The starting design was a 119-residue nanobody (VHH) modelled against the ParE toxin of a type II toxin-antitoxin system, parDE, from Sphingobacteriaceae. All structures and binding effects here are predictions, and experiments might show something different.

Target sequence: MEIVVRFHPSVLLYLNELVDVLFYENYFSIRESAIDYVTRLIDTVERKIGKAQYHIAPKVIAHRGSWFIHFNISQKTTWYFLFEKSGNHYLITYVFNNYSKEAQNLNL

Starting design: EVQLVESGGGLVQPGGSLTLSCAASGSISNLYEVAWYRQAPGKKRELVAGIKGYGKTDYMDSVKGRFTISRDNAKNSVYLQMNSLRAEDTAVYYCAAKDIETVNELGYWGQGTLVTVSS

The nanobody lay along the target helix spanning Glu32 to Arg47 (numbering is sequential along each chain). Its CDR1 reached the helix through Ser29, Asn30 and Tyr32, the last hydrogen bonding to target Glu46. In CDR2, Lys52, Tyr54 and Lys56 converged on target Asp43. CDR3 set Ile100 and Val103 against a hydrophobic patch of target Phe7, Leu12, Val38 and Ile42, while its Glu101 hydrogen bonded to target Asn16 and its Asn104 met the target strand at Arg6 and Phe7.

Each mutant was made from and compared with the template, the best design at that point.

## Mutant 1: K56R and V103I

K56R and V103I, when placed in the starting design, shifted predicted binding very favorably. In CDR2, Arg56 kept the lysine's salt bridge to target Asp43 and now lay against target Arg47, despite their like charges. In CDR3, Ile103 stayed on target Phe7 and exchanged Leu12 for Ile42. Binder Tyr32 gained contact with target Asp43, and binder Glu101 lost its hydrogen bond.

Both mutations enlarged a side chain while keeping its chemistry, which may have improved the fit, but neither was tested alone. This mutant became the template.

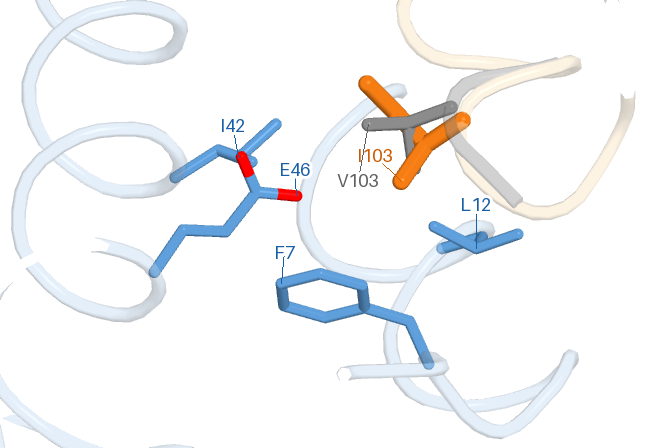
V103I with target Phe7, Leu12, Ile42 and Glu46, showing the old side chain in gray, the new one in orange and target residues in blue. In every panel, a dashed line is a polar contact in that particular model; only those that persist from model to model count as bonds in the text.

## Mutant 2: N30W and I100Y

The predicted effect of N30W with I100Y was much weaker binding. In CDR1, Trp30 only grazed target Ile35, where Asn30 had rested. Ile100 had sat against target Asn16, Val38 and Ile42; Tyr100 kept Ile42, reached Ile35, and hydrogen bonded to Thr39 and the Ile35 backbone. The nanobody moved on the target, perhaps to accommodate one or both rings. Neither mutation was kept.

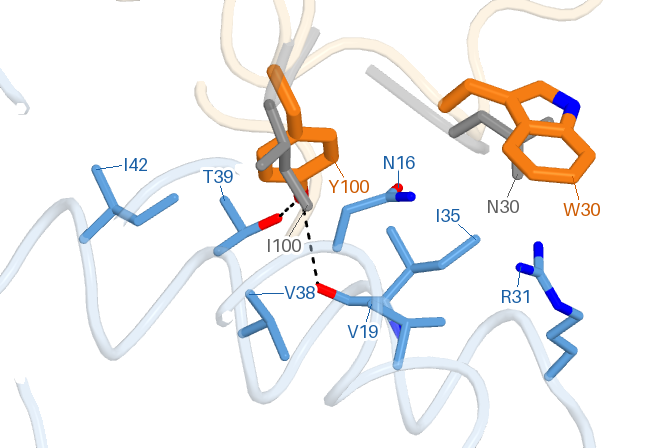
I100Y and N30W with target Asn16, Ile35, Val38, Thr39 and Ile42.

## Mutant 3: L106P

Introducing L106P into CDR3 raised the predicted affinity. Neither leucine nor proline made lasting contact with the target, so the effect was probably indirect. Binder Ile100 gained target Leu15 and binder Ile103 gained target Leu12, while binder Asn104 lost its backbone hydrogen bond to target Arg6. Proline restricts the backbone and may have settled the loop against the hydrophobic patch. L106P joined the template.

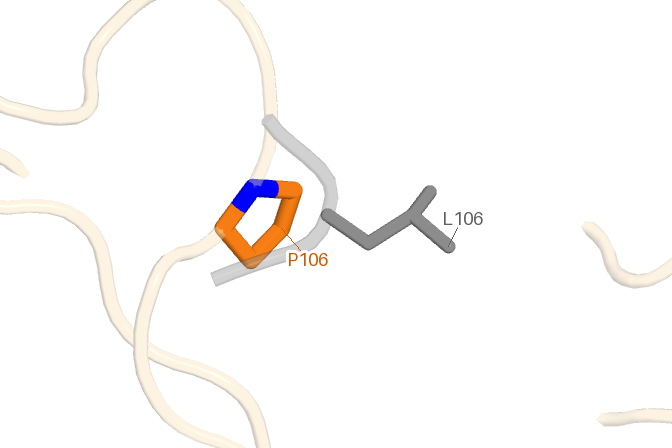
L106P, with no target residue near enough to be drawn.

## Mutant 4: Y54D

Placed in the template, Y54D shifted modelled binding very unfavorably. In CDR2, Tyr54 had covered target Asp36, Thr39, Arg40 and Asp43 and hydrogen bonded to Asp43. The mutant could not be positioned reliably, so its contacts are unknown. Losing the ring and bringing a negative charge near the target's aspartates are both plausible causes. Tyr54 stayed.

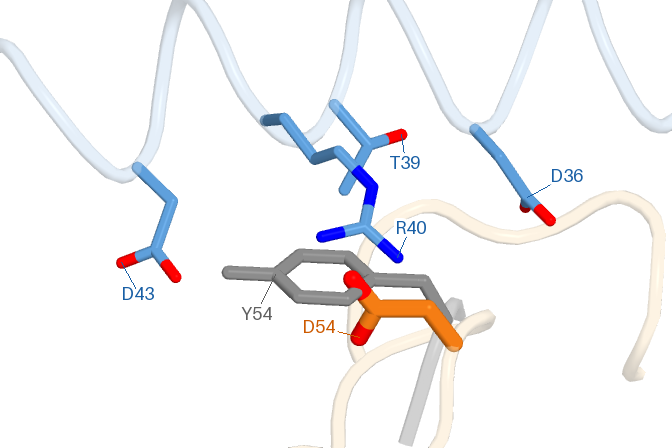
Y54D laid onto the earlier design's pose, with target Asp36, Thr39, Arg40 and Asp43.

## Mutant 5: I103W

I103W was expected to make binding much weaker. Trp103 kept target Phe7 and Ile42, exchanged Leu12 for Thr39 and hydrogen bonded to Glu46. Binder Tyr32 lost its own bond to that glutamate and its contacts with target Ile42 and Asp43. The large indole appears to have displaced Tyr32, a cost that new contacts in CDR1 and CDR2 did not repay. The mutation was dropped.

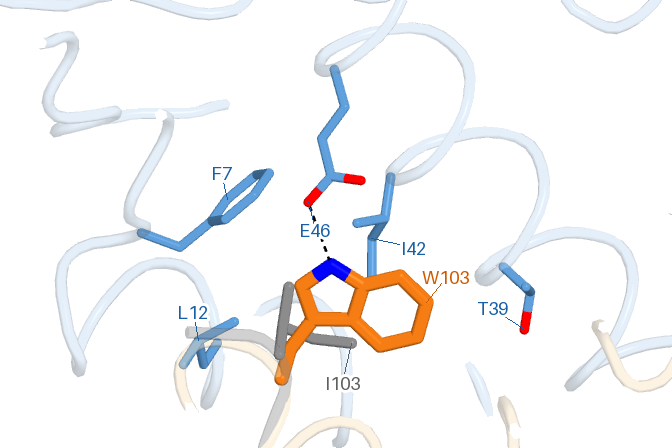
I103W with target Phe7, Leu12, Thr39, Ile42 and Glu46.

## Mutant 6: N104W

Introducing N104W sharply lowered the computed affinity. Asn104 of CDR3 had rested on target Arg6 and Phe7 and hydrogen bonded to the Phe7 backbone. With tryptophan, no dependable binding arrangement emerged. A small amide suits the exposed backbone of a strand, and a bulky ring probably could not reproduce that geometry. The template was unchanged.

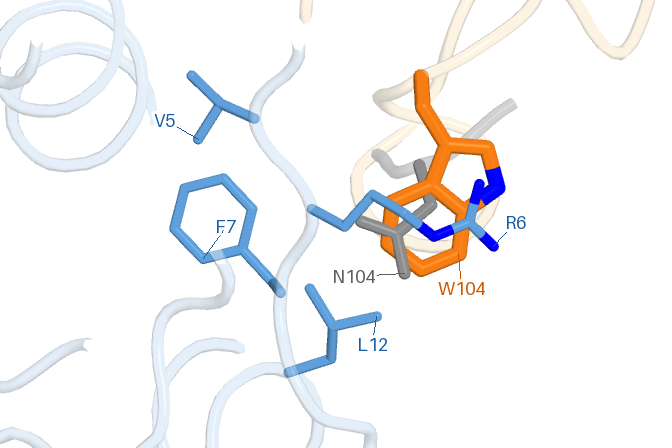
N104W with target Val5, Arg6, Phe7 and Leu12.

## Mutant 7: G53S and I103D

Together, G53S and I103D moved predicted binding far in the unfavorable direction. Gly53 of CDR2 had only brushed target Asp36 and Thr39, whereas Ile103 had sat among target Phe7, Leu12 and Ile42. The mutant's placement was uncertain. Burying a carboxylate in that hydrophobic patch would probably be costly, though the serine may also have contributed. Both mutations were dropped.

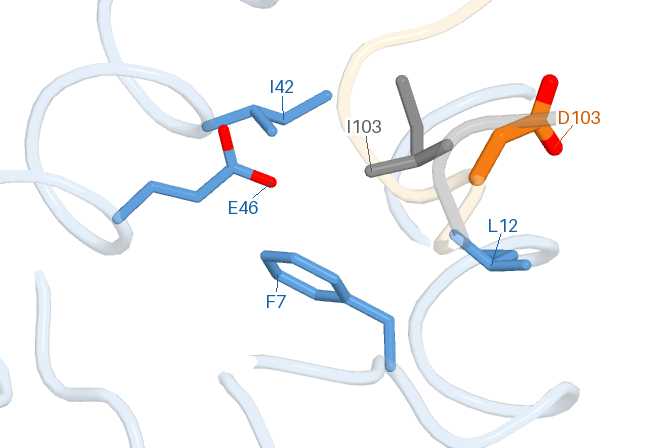
I103D laid onto the earlier design's pose, with target Phe7, Leu12, Ile42 and Glu46.

## Mutant 8: N30T

With N30T, binding was predicted to be neither clearly stronger nor weaker. Thr30 kept the asparagine's contact with target Ile35 and added Glu32, while binder Asn104 lost its packing against target Phe7. This CDR1 position seemed to accept either small polar side chain. The template kept Asn30.

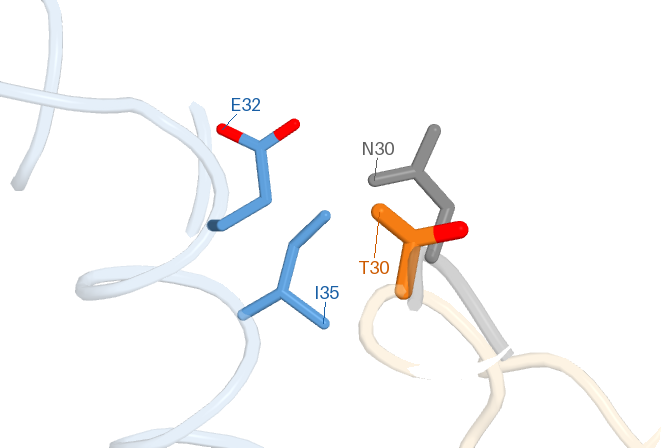
N30T with target Glu32 and Ile35.

## Mutant 9: I103A

Introducing I103A kept the predicted affinity about the same. Alanine still touched target Ile42 but no longer reached Phe7 or Leu12. Elsewhere, binder Ser29 gained contact with target Glu32, and binder Glu101 recovered its hydrogen bond to target Asn16. Filling the patch from position 103 apparently mattered less than not overcrowding it. Ile103 was retained.

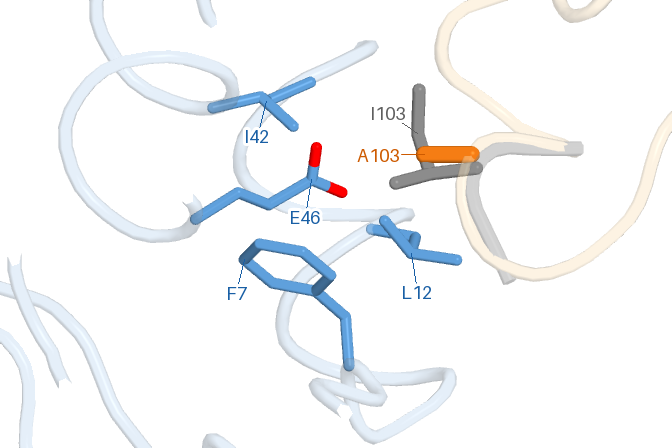
I103A with target Phe7, Leu12, Ile42 and Glu46.

## Mutant 10: R56L

R56L, when placed in the template, shifted computed binding unfavorably. Leucine lost the salt bridge to target Asp43, which it scarcely reached, and the contact with Arg47. Binder Tyr32, Ile100 and Asn104 also lost some packing, although Ser29 and Lys52 gained some. The result suggests that this acidic spot prefers a positively charged partner. Arg56 stayed.

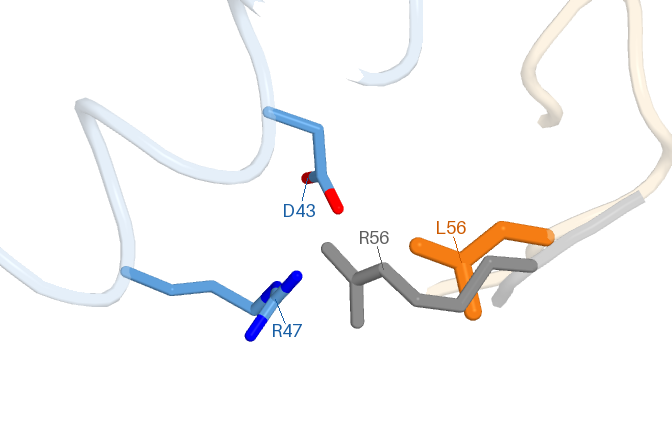
R56L with target Asp43 and Arg47.

## Mutant 11: E101L

The predicted effect of E101L was stronger binding. In the template, Glu101 of CDR3 had rested only on target Asn16. Leu101 kept that contact and extended to Leu12 and Leu13 on the same helix. A nonpolar side chain probably suited those leucines better than a carboxylate, widening the hydrophobic surface covered by the loop. E101L was carried into the template.

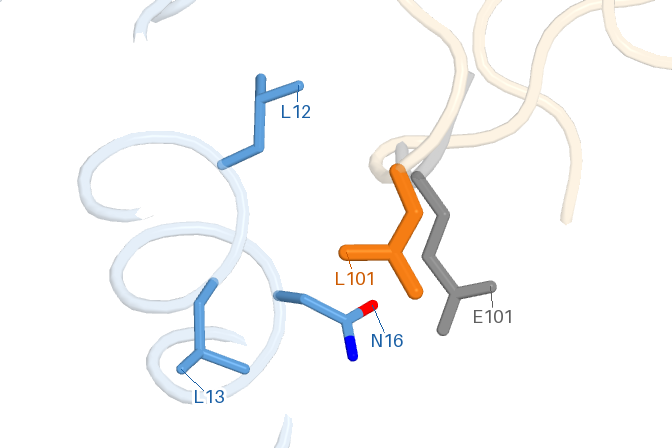
E101L with target Leu12, Leu13 and Asn16.

## Mutant 12: Y54N and N104D

Introducing Y54N and N104D greatly lowered the modelled affinity. Asn54 only skimmed the helix face that tyrosine had covered. Asp104 stayed on target Arg6 but lost both the packing and the hydrogen bond with Phe7. Binder Tyr32 switched its hydrogen bond from target Glu46 to Asp43, and binder Ile100 left target Ile42. With both sites disturbed, this mutant could not apportion the loss. It was set aside.

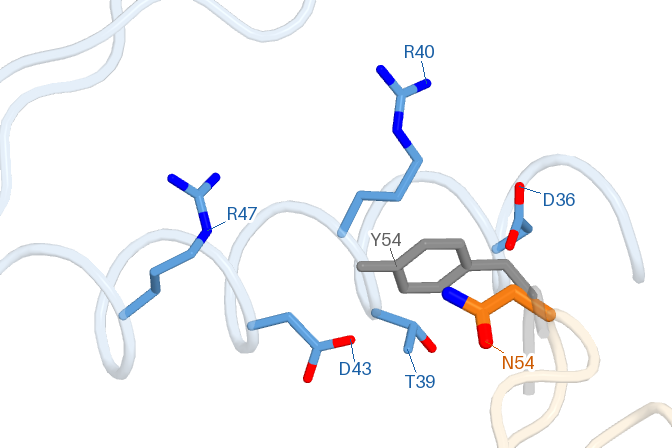
Y54N with target Asp36, Thr39, Arg40, Asp43 and Arg47.

## Mutant 13: Y54E

In the template, Y54E shifted predicted binding unfavorably. Of the tyrosine's packing, Glu54 retained only target Asp36, and its charge sat close to both Asp36 and Asp43. Repulsion and the missing ring likely outweighed a new hydrogen bond from binder Tyr32 to target Asp43 and a salt bridge from binder Glu105 to target Arg6. The mutation was not kept.

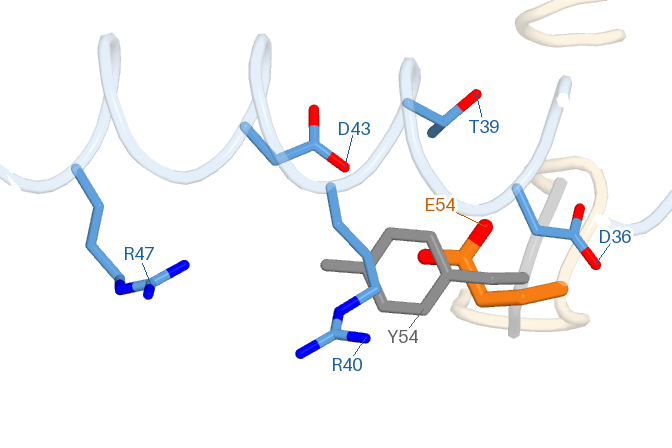
Y54E with target Asp36, Thr39, Arg40, Asp43 and Arg47.

## Mutant 14: N30W and N104Q

The expected result of N30W with N104Q was far weaker binding. Asn30 had touched target Ile35 and Asn104 had held the target strand, but the mutant complex was too uncertain to read. Glutamine's extra methylene may have misplaced the amide. However, N30W was also present in mutant 2 and could account for the loss. Neither was adopted.

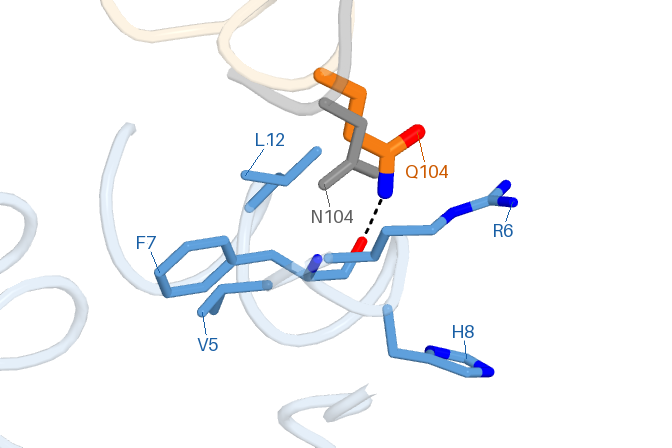
N104Q with target Val5, Arg6, Phe7, His8 and Leu12.

## Mutant 15: N104D

Introducing N104D alone greatly lowered the predicted affinity. Asp104 kept the contact with target Arg6 and the hydrogen bond to the Phe7 backbone, losing only its packing against Phe7. That small change does not explain so large a drop. One possibility is the cost of stripping water from a charged group beside the strand. Asn104 stayed.

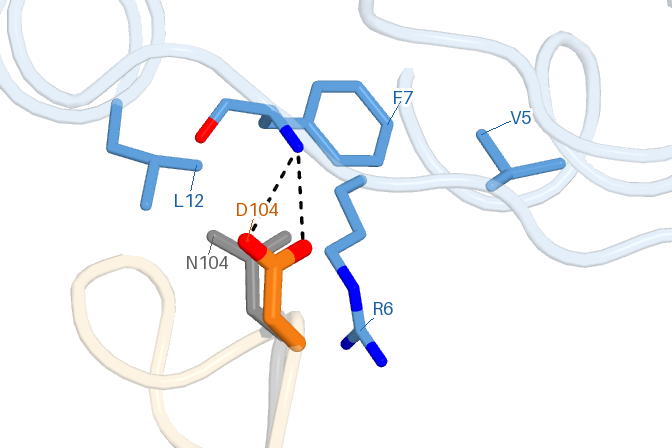
N104D with target Val5, Arg6, Phe7 and Leu12.

## Mutant 16: Y32T and Y54W

Y32T and Y54W, placed together in the template, shifted modelled binding very unfavorably. Thr32 reached only target Thr39, giving up Ile42, Asp43 and the hydrogen bond to Glu46. Trp54 still covered target Thr39, Arg40 and Asp43 but lost Asp36 and the bond to Asp43. Binder Ile100 left target Ile42, while binder Glu105 paired with target Arg6. Each tyrosine had combined packing with a hydrogen bond to an acid, and either loss could have mattered. Both tyrosines were retained.

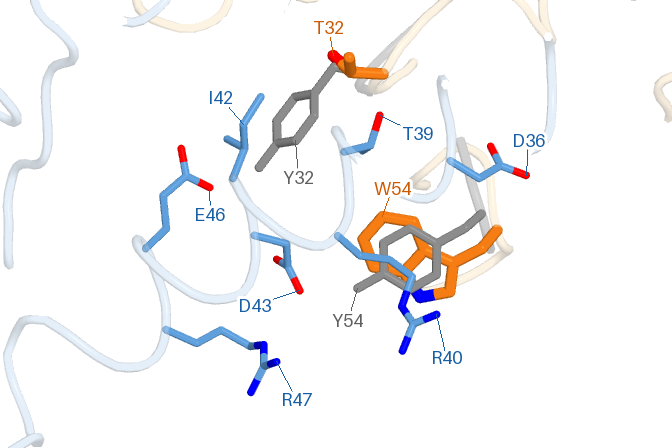
Y54W and Y32T with target Asp36, Thr39, Arg40, Ile42, Asp43 and Glu46.

## Mutant 17: I103A

In the template carrying Leu101, I103A was predicted to leave binding about as strong as before. As in mutant 9, alanine kept target Ile42 and lost Phe7 and Leu12. This time nothing was gained elsewhere, which suggests that the extra packing from isoleucine contributed little. The template was unchanged.

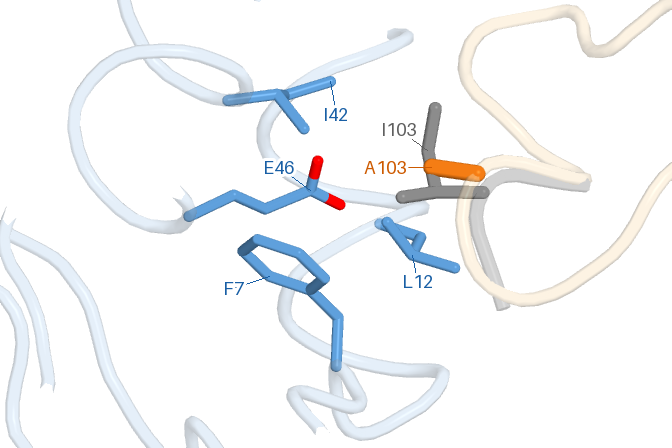
I103A with target Phe7, Leu12, Ile42 and Glu46.

## Mutant 18: I103W

Introducing I103W into the same template sharply lowered the computed affinity. Trp103 kept target Phe7, Leu12 and Ile42 and added Val5 and Glu46, and binder Arg56 gained packing against target Asp43. Yet binder Tyr32 lost its hydrogen bond to target Glu46, as in mutant 5. Crowding out that bond may have cost more than the added surface returned. The mutation was dropped.

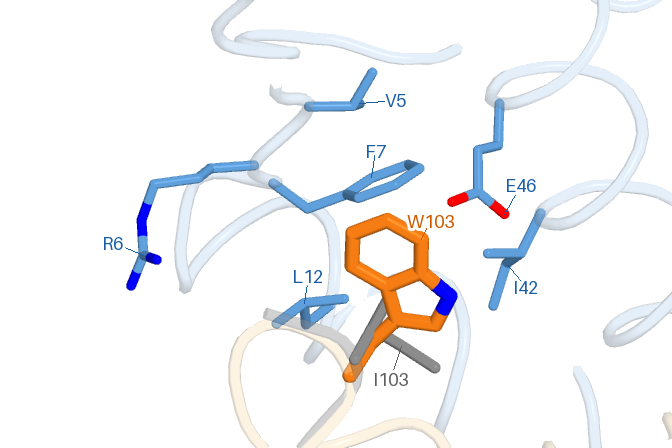
I103W with target Val5, Arg6, Phe7, Leu12, Ile42 and Glu46.

## The best design and what the predictions favor

Mutant 11 was the best of the series. It carried K56R, E101L, V103I and L106P, had a confidently modelled interface, and was predicted to bind far better than the starting design.

Final sequence: EVQLVESGGGLVQPGGSLTLSCAASGSISNLYEVAWYRQAPGKKRELVAGIKGYGRTDYMDSVKGRFTISRDNAKNSVYLQMNSLRAEDTAVYYCAAKDILTINEPGYWGQGTLVTVSS

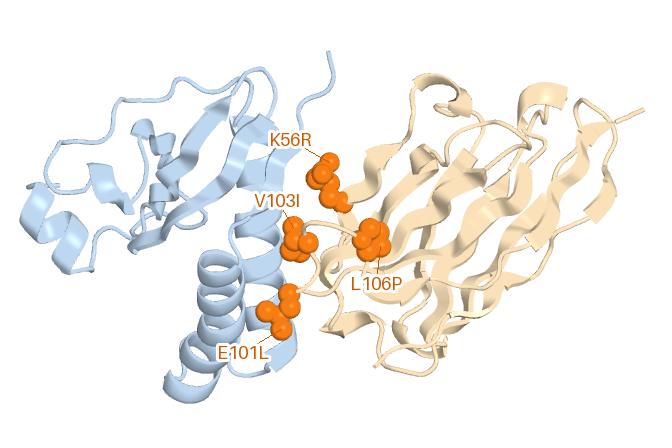
The whole final complex, with the target in pale blue, the binder in pale orange and the side chains that differ from the start as orange spheres.

Along the target helix bearing Asp36, Asp43 and Glu46, the predictions favor tyrosines and positive charges. Binder Tyr54 supplies a ring and a hydrogen bond, and Tyr32 appears to do likewise, although it was never mutated alone. Binder Lys52 and Arg56 pair with target Asp43.

On the hydrophobic patch, they favor aliphatic CDR3 side chains: Ile100, Leu101, and isoleucine or alanine at 103, with Pro106 probably shaping the loop. At the target strand they favor the small, neutral amide of binder Asn104, while binder position 30 accepts asparagine or threonine.

The predictions argue against acids at binder position 54, leucine in place of the charge at 56, tryptophan at 103, and tryptophan or aspartate at 104. Large aromatics at 30 and 100 and aspartate at 103 are also suspect, though they were tested only alongside another mutation.